Single-residue replacements in an antibody Fv against a helix-turn-helix transcriptional regulator

The target was a helix-turn-helix transcriptional regulator from Cyanophyceae.

Target sequence: MPMRNRINELIQTLGVSAYRFAEQTGITKNTVYLLKNNPSQFPSSEVFDRIISVYKVTPNDIVEWYPEGGDQGATDR

Starting Fv, numbered sequentially along each chain: VH: QVQLVESGGGLVKPGGSLRLSCAASGFTFSSYDMSWVRQAPGKGLEWVGRIENKADGSTTDYAAPVKGRFTFSRDDSKNTLYLQMSSLKTEDTALYYCTTDSNGRDNPYVFFEYWGQGTLVTVSS VL: DIQMTQSPSSLSASVGDRVTITCRASQSISKDLNWYQQKPGKAPKFLIYAANKLAGGVPSRFRGSGSGTDFTLTISSLQPEDFATYYCQQDYRGPETFGQGTKVEIK

In silico complex, binder last:
Amino acid sequence: MPMRNRINELIQTLGVSAYRFAEQTGITKNTVYLLKNNPSQFPSSEVFDRIISVYKVTPNDIVEWYPEGGDQGATDR
Amino acid sequence: QVQLVESGGGLVKPGGSLRLSCAASGFTFSSYDMSWVRQAPGKGLEWVGRIENKADGSTTDYAAPVKGRFTFSRDDSKNTLYLQMSSLKTEDTALYYCTTDSNGRDNPYVFFEYWGQGTLVTVSS
Amino acid sequence: DIQMTQSPSSLSASVGDRVTITCRASQSISKDLNWYQQKPGKAPKFLIYAANKLAGGVPSRFRGSGSGTDFTLTISSLQPEDFATYYCQQDYRGPETFGQGTKVEIK
Repeated sequence: MPMRNRINELIQTLGVSAYRFAEQTGITKNTVYLLKNNPSQFPSSEVFDRIISVYKVTPNDIVEWYPEGGDQGATDR
Repeated sequence: QVQLVESGGGLVKPGGSLRLSCAASGFTFSSYDMSWVRQAPGKGLEWVGRIENKADGSTTDYAAPVKGRFTFSRDDSKNTLYLQMSSLKTEDTALYYCTTDSNGRDNPYVFFEYWGQGTLVTVSS
Repeated sequence: DIQMTQSPSSLSASVGDRVTITCRASQSISKDLNWYQQKPGKAPKFLIYAANKLAGGVPSRFRGSGSGTDFTLTISSLQPEDFATYYCQQDYRGPETFGQGTKVEIK
């Protein structure tokens, strides 16, 4: 089962542009776009730290284990 | 061939309003972030703000001097970018360019690649 | 905001000269530095991105270099069509900011 980043969803939930997200977190604009546009790309530990420090979210808001179609195991969602 | 054509500039008194348009062709408009950049007569370039592509929710960012007074919008069905200006000041006098910002998904390094010829806004009492 | 300072503000040169323009950022911007050319009465023309990558159709006499805070645009042999104002611009962090410009004039 693939792991994927949730950066695109997080940015949209926060209601900021990708540019403002980069500015507020100090993550480079290129890294933000890479993650936002490539859910299979896994964030570095520094990226986690920067996001959590600024927005007080959890690692679960940043990445997820995503069972395909919900047929691979129990999920409450 | 990529083309950006601005229109709607003119003479306006301080405190007035004006709406600029930018008609786009030759590329997939809805996939691009777009910016406005202005140039006061005889001066350098100043970024005014950005509107993100449709897939990213068309979210806007504004430079500090114009925040709260300028509003960007886009109509992807008409390939057109809009700049609504209000509470205009004499320091807003400039040639206003629309530009392609980044399309992020294909080439995140290329910024302000294509420019229109600009439309002149003169704010004078 | 990241301030971009160009040097010199203007210069005079002859056809065939080597021309060097510098751009300094107020903080490290990695290689996120672009260059534009603007002729009088015309829109800016995109020239270089990522400090050293030429835009399509830009002649090889143009060269960008640098990283961090110090960047250089070099024209190895100035041509008549190169007399223009050159701007650097950072895209490392919003708001995007431009240098004040360097005007290259005929001697």

All structures and outcomes described here were predicted by computation, and none was measured in an experiment.

(1) In the heavy-chain Pro108→Val variant, the predicted hold on the target was weaker than in the starting design. The proline, in CDR-H3, only grazed target Asn30 and Tyr33, yet with valine the complex could not be modelled reliably. This suggested an effect on loop shape, and the starting design remained the incumbent.

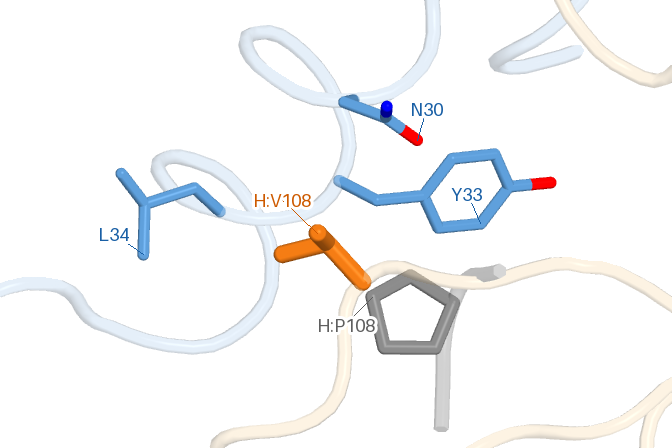
Heavy-chain Pro108→Val, with the old side chain in gray, the new one in orange and target Asn30, Tyr33 and Leu34 in blue. Throughout, dashed lines are the polar contacts of just the one model drawn; the description keeps to bonds found in a majority of the models.

(2) The heavy-chain Gly104→Arg form was predicted to grip the target about as tightly as the incumbent. The backbone of this CDR-H3 glycine had hydrogen-bonded to target Asn37, whereas arginine made no consistent contact. The contacts did not explain why the loss was tolerated, and glycine was retained.

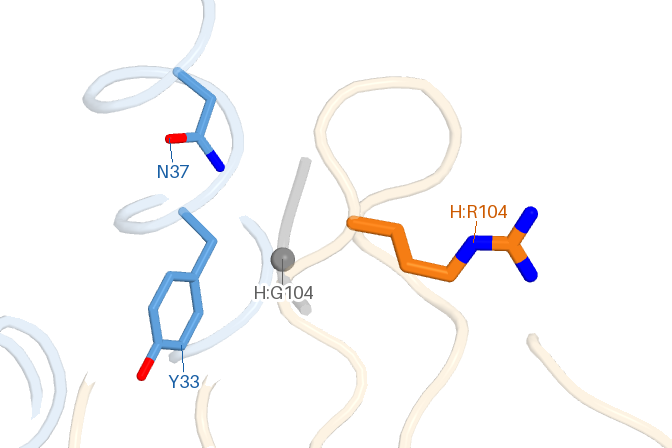
Heavy-chain Gly104→Arg, with target Tyr33 and Asn37.

(3) Heavy-chain Thr59→His improved predicted binding. In CDR-H2, threonine had rested against target Ser17, while histidine lay along target Gly15, Val16 and Ser17 and hydrogen-bonded to the Gly15 backbone. Its flat, polar ring appeared well suited to this loop. Hydrogen bonds also formed from the heavy-chain Val110 backbone to target Asn30 and between the backbones of light-chain Tyr92 and target Lys29. The candidate became the incumbent.

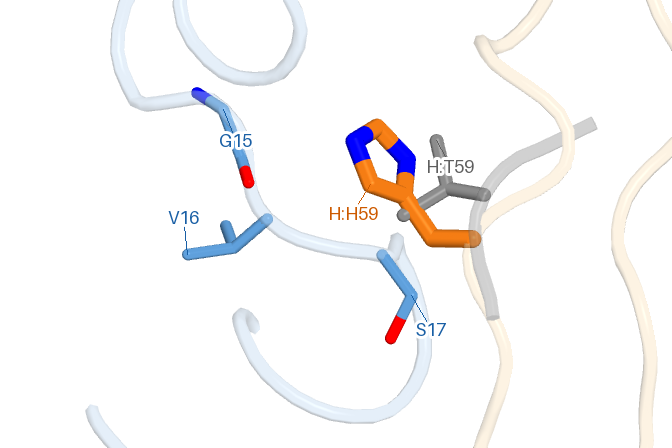
Heavy-chain Thr59→His, with target Gly15, Val16 and Ser17.

(4) The heavy-chain Glu52→Gly variant was expected to show far weaker binding than the incumbent. This CDR-H2 glutamate had lain against target Ser17 and hydrogen-bonded to the backbone of target Ala18. With glycine, no dependable binding mode emerged. Removing the side chain probably eliminated an anchor and may also have loosened the loop.

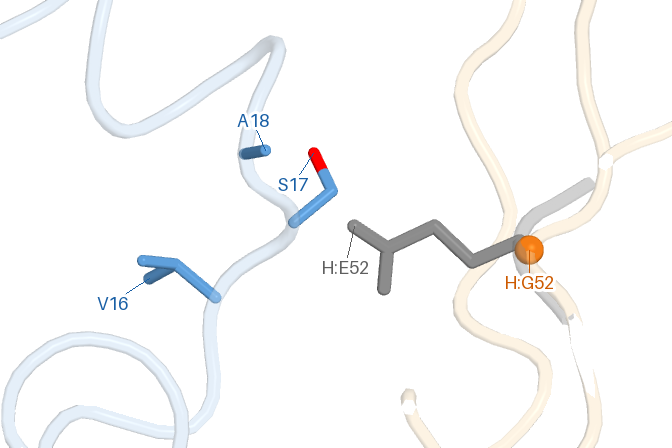
Heavy-chain Glu52→Gly superimposed on the earlier design's pose, with target Val16, Ser17 and Ala18.

(5) When light-chain Gly94→Lys was introduced into the incumbent, predicted binding declined. The CDR-L3 glycine had lightly contacted target Tyr19 and Lys29. Lysine formed a salt bridge with target Glu23, and the binder shifted, pairing heavy-chain Glu52 and Asp106 with target Arg20 and Lys36, respectively. However, heavy-chain Trp47 left target Tyr19, and heavy-chain Glu52 left target Ser17 and Ala18. The new charge pairs apparently did not compensate.

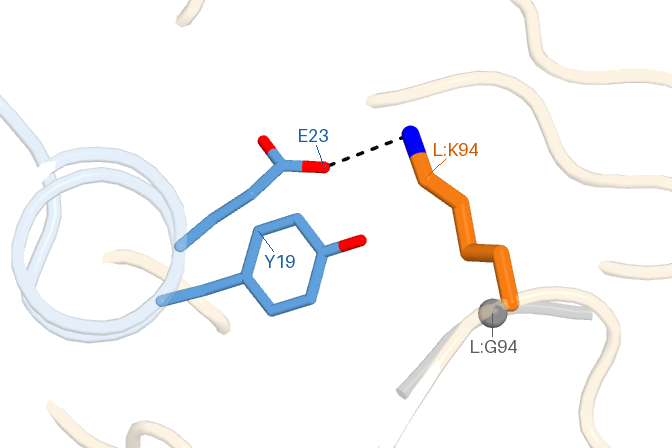
Light-chain Gly94→Lys, with the old binder superimposed on the new pose beside target Tyr19 and Glu23.

(6) Introducing light-chain Tyr92→Leu left the computed affinity about the same. Either residue at this CDR-L3 position rested on target Thr28 and made a backbone-to-backbone hydrogen bond with target Lys29, so the aromatic ring seemed dispensable. The bond from heavy-chain Val110 to target Asn30 disappeared without evident cost. The replacement was not carried forward.

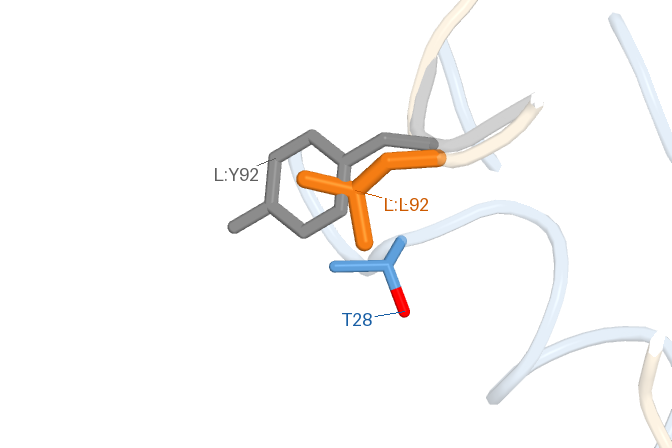
Light-chain Tyr92→Leu, with target Thr28.

(7) In the heavy-chain Pro108→Gly variant, the modelled hold on the target was far stronger. Proline had leaned on target Leu34, whereas the backbones of the new glycine and heavy-chain Asn107 hydrogen-bonded to target Asn30. Heavy-chain Val110 and light-chain Asp32 gave up their bonds to that asparagine, and heavy-chain Gly104 regained its bond to target Asn37. Glycine's conformational freedom probably let CDR-H3 fit its backbone to the target helix. This candidate became the incumbent.

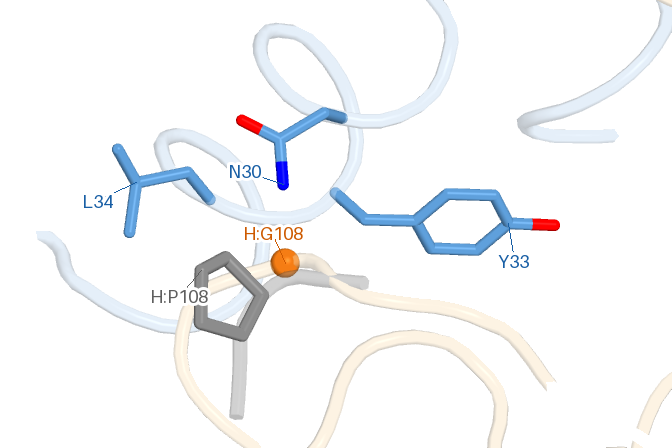
Heavy-chain Pro108→Gly, with target Asn30, Tyr33 and Leu34.

(8) The heavy-chain His59→Arg form was predicted to grip the target far less tightly. Histidine had covered target Gly15, Val16 and Ser17, but the arginine candidate could not be placed on the target with any certainty. A long, flexible, positively charged side chain was presumably a poor substitute for the compact ring.

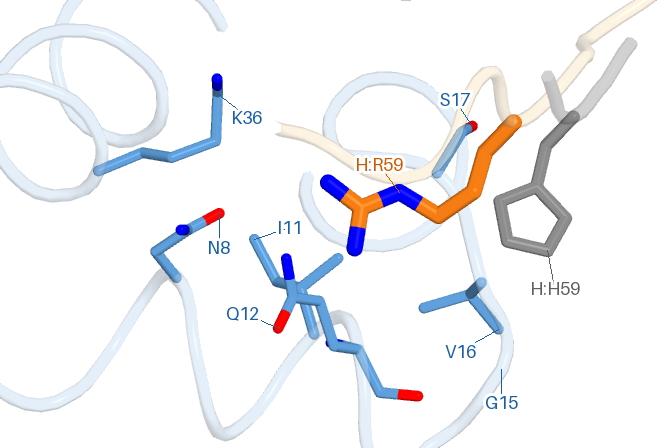
Heavy-chain His59→Arg, with target residues including Gly15, Val16 and Ser17.

(9) Heavy-chain Gly104→Lys impaired predicted binding. The backbone hydrogen bond to target Asn37 dwindled to a marginal contact, and heavy-chain Asn103 lost its bond to the same residue. Heavy-chain Arg50 also parted from target Tyr19 and Tyr33. Since arginine had been tolerated at position 104 in the starting design, the preference for glycine may have depended on the loop's new arrangement.

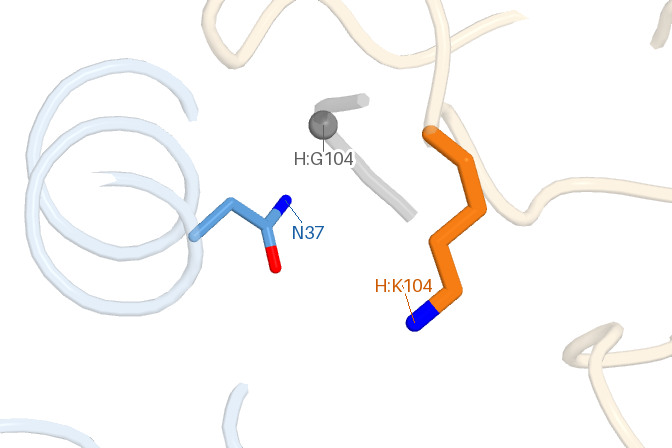
Heavy-chain Gly104→Lys, with the old binder superimposed on the new pose beside target Asn37.

(10) The light-chain Gly94→Ser variant was expected to bind far more weakly than the incumbent. Glycine had skimmed target Tyr19 and Lys29, and serine skimmed only the tyrosine. Heavy-chain Asp101 gained a hydrogen bond to that tyrosine, but heavy-chain Trp47 and Asp61 no longer lay against it, and heavy-chain Arg50 lost its bond to target Tyr33. Even a small side chain appeared to disturb the surrounding fit.

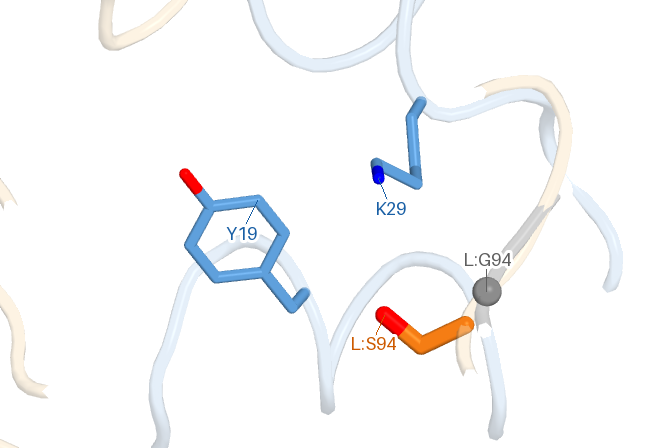
Light-chain Gly94→Ser, with target Tyr19 and Lys29.

(11) When heavy-chain Gly108→Ala was introduced into the incumbent, computed binding declined sharply. Alanine settled against target Leu34, as proline had. The backbone bonds from heavy-chain positions 107 and 108 to target Asn30 were lost, and light-chain Asp32 again bonded to that asparagine. A methyl group was apparently enough to undo the arrangement that glycine allowed.

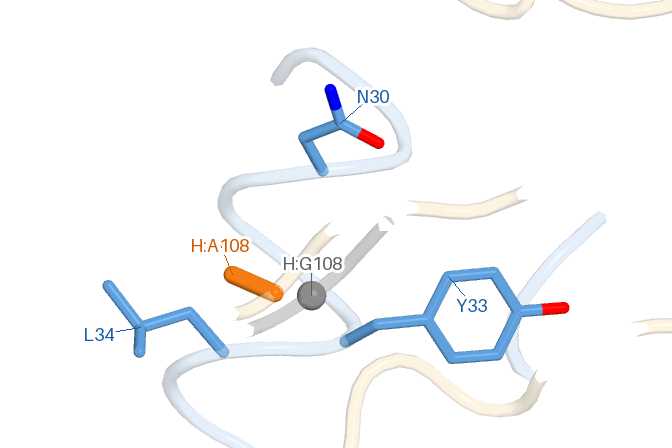
Heavy-chain Gly108→Ala, with target Asn30, Tyr33 and Leu34.

(12) Introducing heavy-chain Asp56→Thr greatly lowered the predicted affinity. This CDR-H2 aspartate had formed a salt bridge with target Lys36, whereas neutral threonine merely brushed target Asn8 and Lys36. The bond between heavy-chain Arg50 and target Tyr33 was also lost. A negative charge opposite the lysine therefore seemed important.

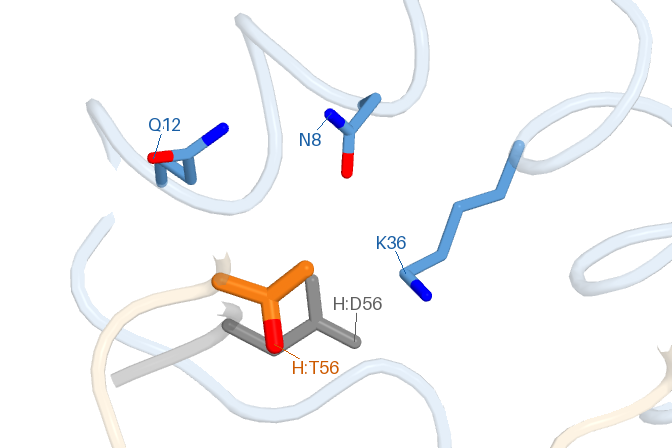
Heavy-chain Asp56→Thr, with target Asn8, Gln12 and Lys36.

(13) In the heavy-chain His59→Gln variant, the predicted hold on the target was far weaker. Glutamine kept histidine's contacts with target Val16 and Ser17 but not Gly15, and heavy-chain Asn107 lost its backbone bond to target Asn30. Together with the threonine and arginine results, this suggested that polarity was insufficient without the ring's shape.

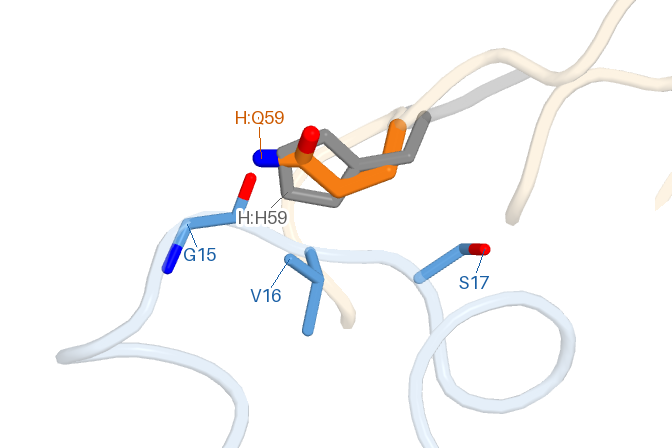
Heavy-chain His59→Gln, with target Gly15, Val16 and Ser17.

(14) The light-chain Gly94→Phe form gripped the target less tightly in the prediction. Where glycine had made only glancing contact, phenylalanine pressed against target Tyr19, Ala22, Lys29 and Tyr33. Heavy-chain Val110 and light-chain Glu96 also closed in on target Lys29. However, hydrogen bonds from heavy-chain Arg50 to target Tyr33 and from heavy-chain Asn107 to target Asn30 were lost, which may have outweighed the added packing.

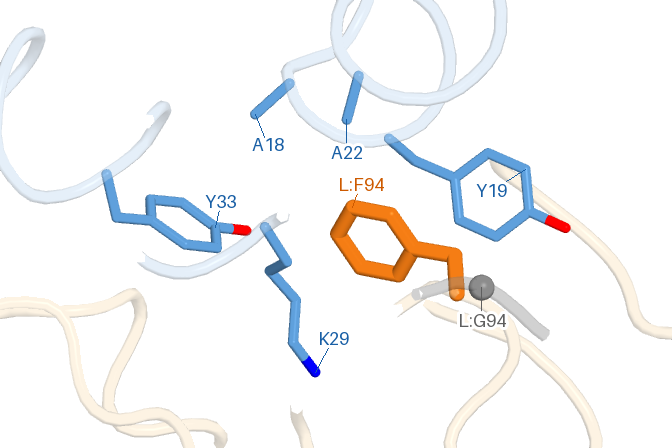
Light-chain Gly94→Phe, with target Ala18, Tyr19, Ala22, Lys29 and Tyr33.

(15) Heavy-chain Gly108→His impaired modelled binding. Like alanine, histidine lay against target Leu34, and light-chain Asp32 engaged target Asn30 in place of the backbone at heavy-chain positions 107 and 108. The penalty was smaller than with alanine, so the loss of glycine's flexibility seemed a likelier cause than bulk alone.

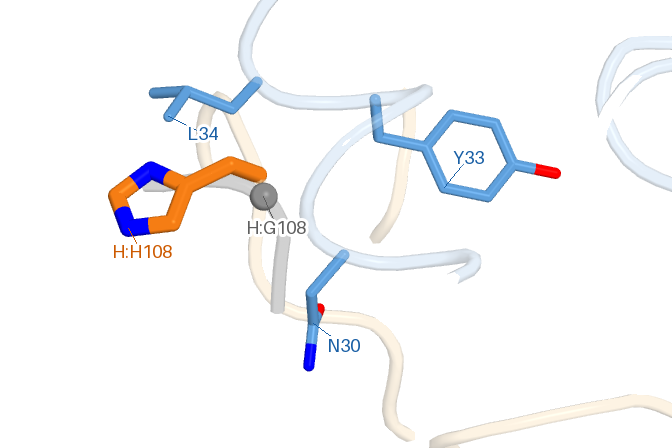
Heavy-chain Gly108→His, with target Asn30, Tyr33 and Leu34.

(16) The heavy-chain Gly104→Trp variant was expected to show much weaker binding than the incumbent. Tryptophan forfeited the backbone bond to target Asn37 and scarcely reached target Tyr33. Although light-chain Asp32 gained a bond to target Asn30, heavy-chain Trp47 and Asp61 withdrew from target Tyr19, and heavy-chain Arg50 lost its bond to target Tyr33. The bulky ring probably disturbed the interface well beyond its own loop.

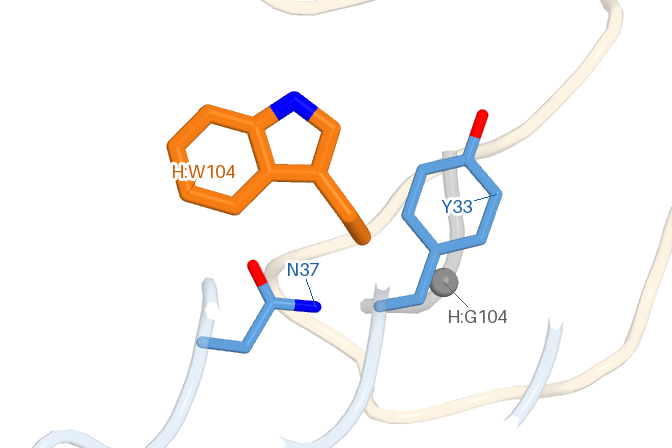
Heavy-chain Gly104→Trp, with target Tyr33 and Asn37.

(17) When heavy-chain Tyr109→His was introduced into the incumbent, predicted binding fell steeply. This CDR-H3 tyrosine had made only slight contact with target Asn30, yet the histidine candidate yielded no trustworthy complex. That contact did not explain so large an effect, although the tyrosine may have supported the loop's conformation.

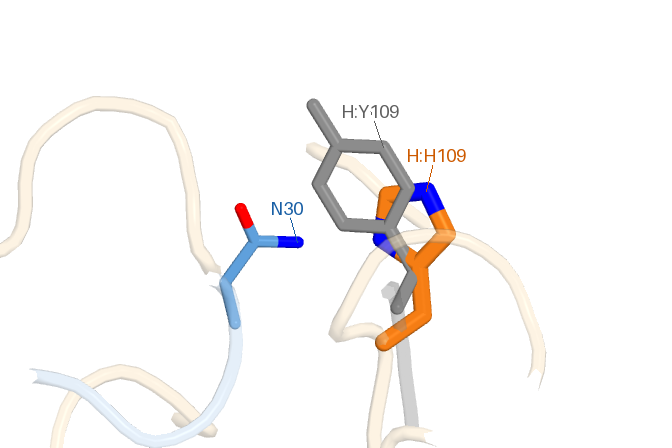
Heavy-chain Tyr109→His superimposed on the earlier design's pose, with target Asn30.

(18) Introducing light-chain Glu96→Asp raised the predicted affinity. The shorter CDR-L3 side chain preserved the salt bridge with target Lys29. In addition, the light-chain Gly94 backbone hydrogen-bonded to that lysine, and light-chain Arg93 came to rest on target Thr28. Keeping the charge while shortening its reach probably let the loop sit closer. The candidate became the incumbent.

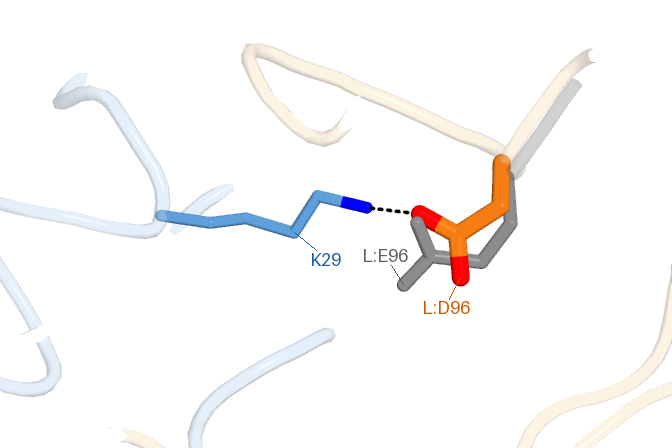
Light-chain Glu96→Asp, with target Lys29.

The best design overall combined heavy-chain Thr59→His and Pro108→Gly with light-chain Glu96→Asp, and its predicted binding was far stronger than that of the starting Fv.

Final Fv: VH: QVQLVESGGGLVKPGGSLRLSCAASGFTFSSYDMSWVRQAPGKGLEWVGRIENKADGSHTDYAAPVKGRFTFSRDDSKNTLYLQMSSLKTEDTALYYCTTDSNGRDNGYVFFEYWGQGTLVTVSS VL: DIQMTQSPSSLSASVGDRVTITCRASQSISKDLNWYQQKPGKAPKFLIYAANKLAGGVPSRFRGSGSGTDFTLTISSLQPEDFATYYCQQDYRGPDTFGQGTKVEIK

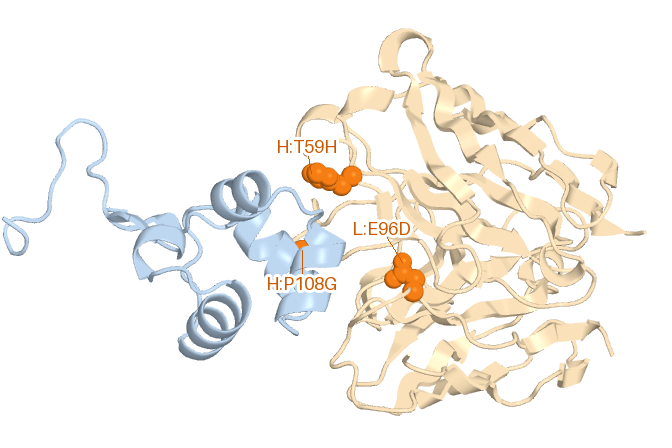
The whole final complex, with the target in pale blue, the binder in pale orange and the side chains that differ from the start as orange spheres.

In CDR-H2, the predictions favored heavy-chain His59 along the target's Gly15–Ser17 loop, heavy-chain Glu52 at the backbone of target Ala18, and the negative charge of heavy-chain Asp56 opposite target Lys36. In CDR-H3, they favored glycine at heavy-chain position 108 and, once that was present, at 104, allowing backbone bonds to target Asn30 and Asn37. Tyrosine was preferred to histidine at heavy-chain position 109. In CDR-L3, they favored light-chain Gly94 and the short, acidic Asp96 at target Lys29, while light-chain position 92 accepted tyrosine or leucine.

The predictions disfavored adding side chains at these glycines, removing the CDR-H2 acids at heavy-chain positions 52 and 56, or exchanging heavy-chain His59 for a flexible polar residue. Weaker candidates often lost the packing of heavy-chain Trp47, Arg50 or Asp61 around target Tyr19, or the bond from heavy-chain Arg50 to target Tyr33. Preserving this fit appeared to matter more than adding salt bridges or hydrophobic contacts at its expense.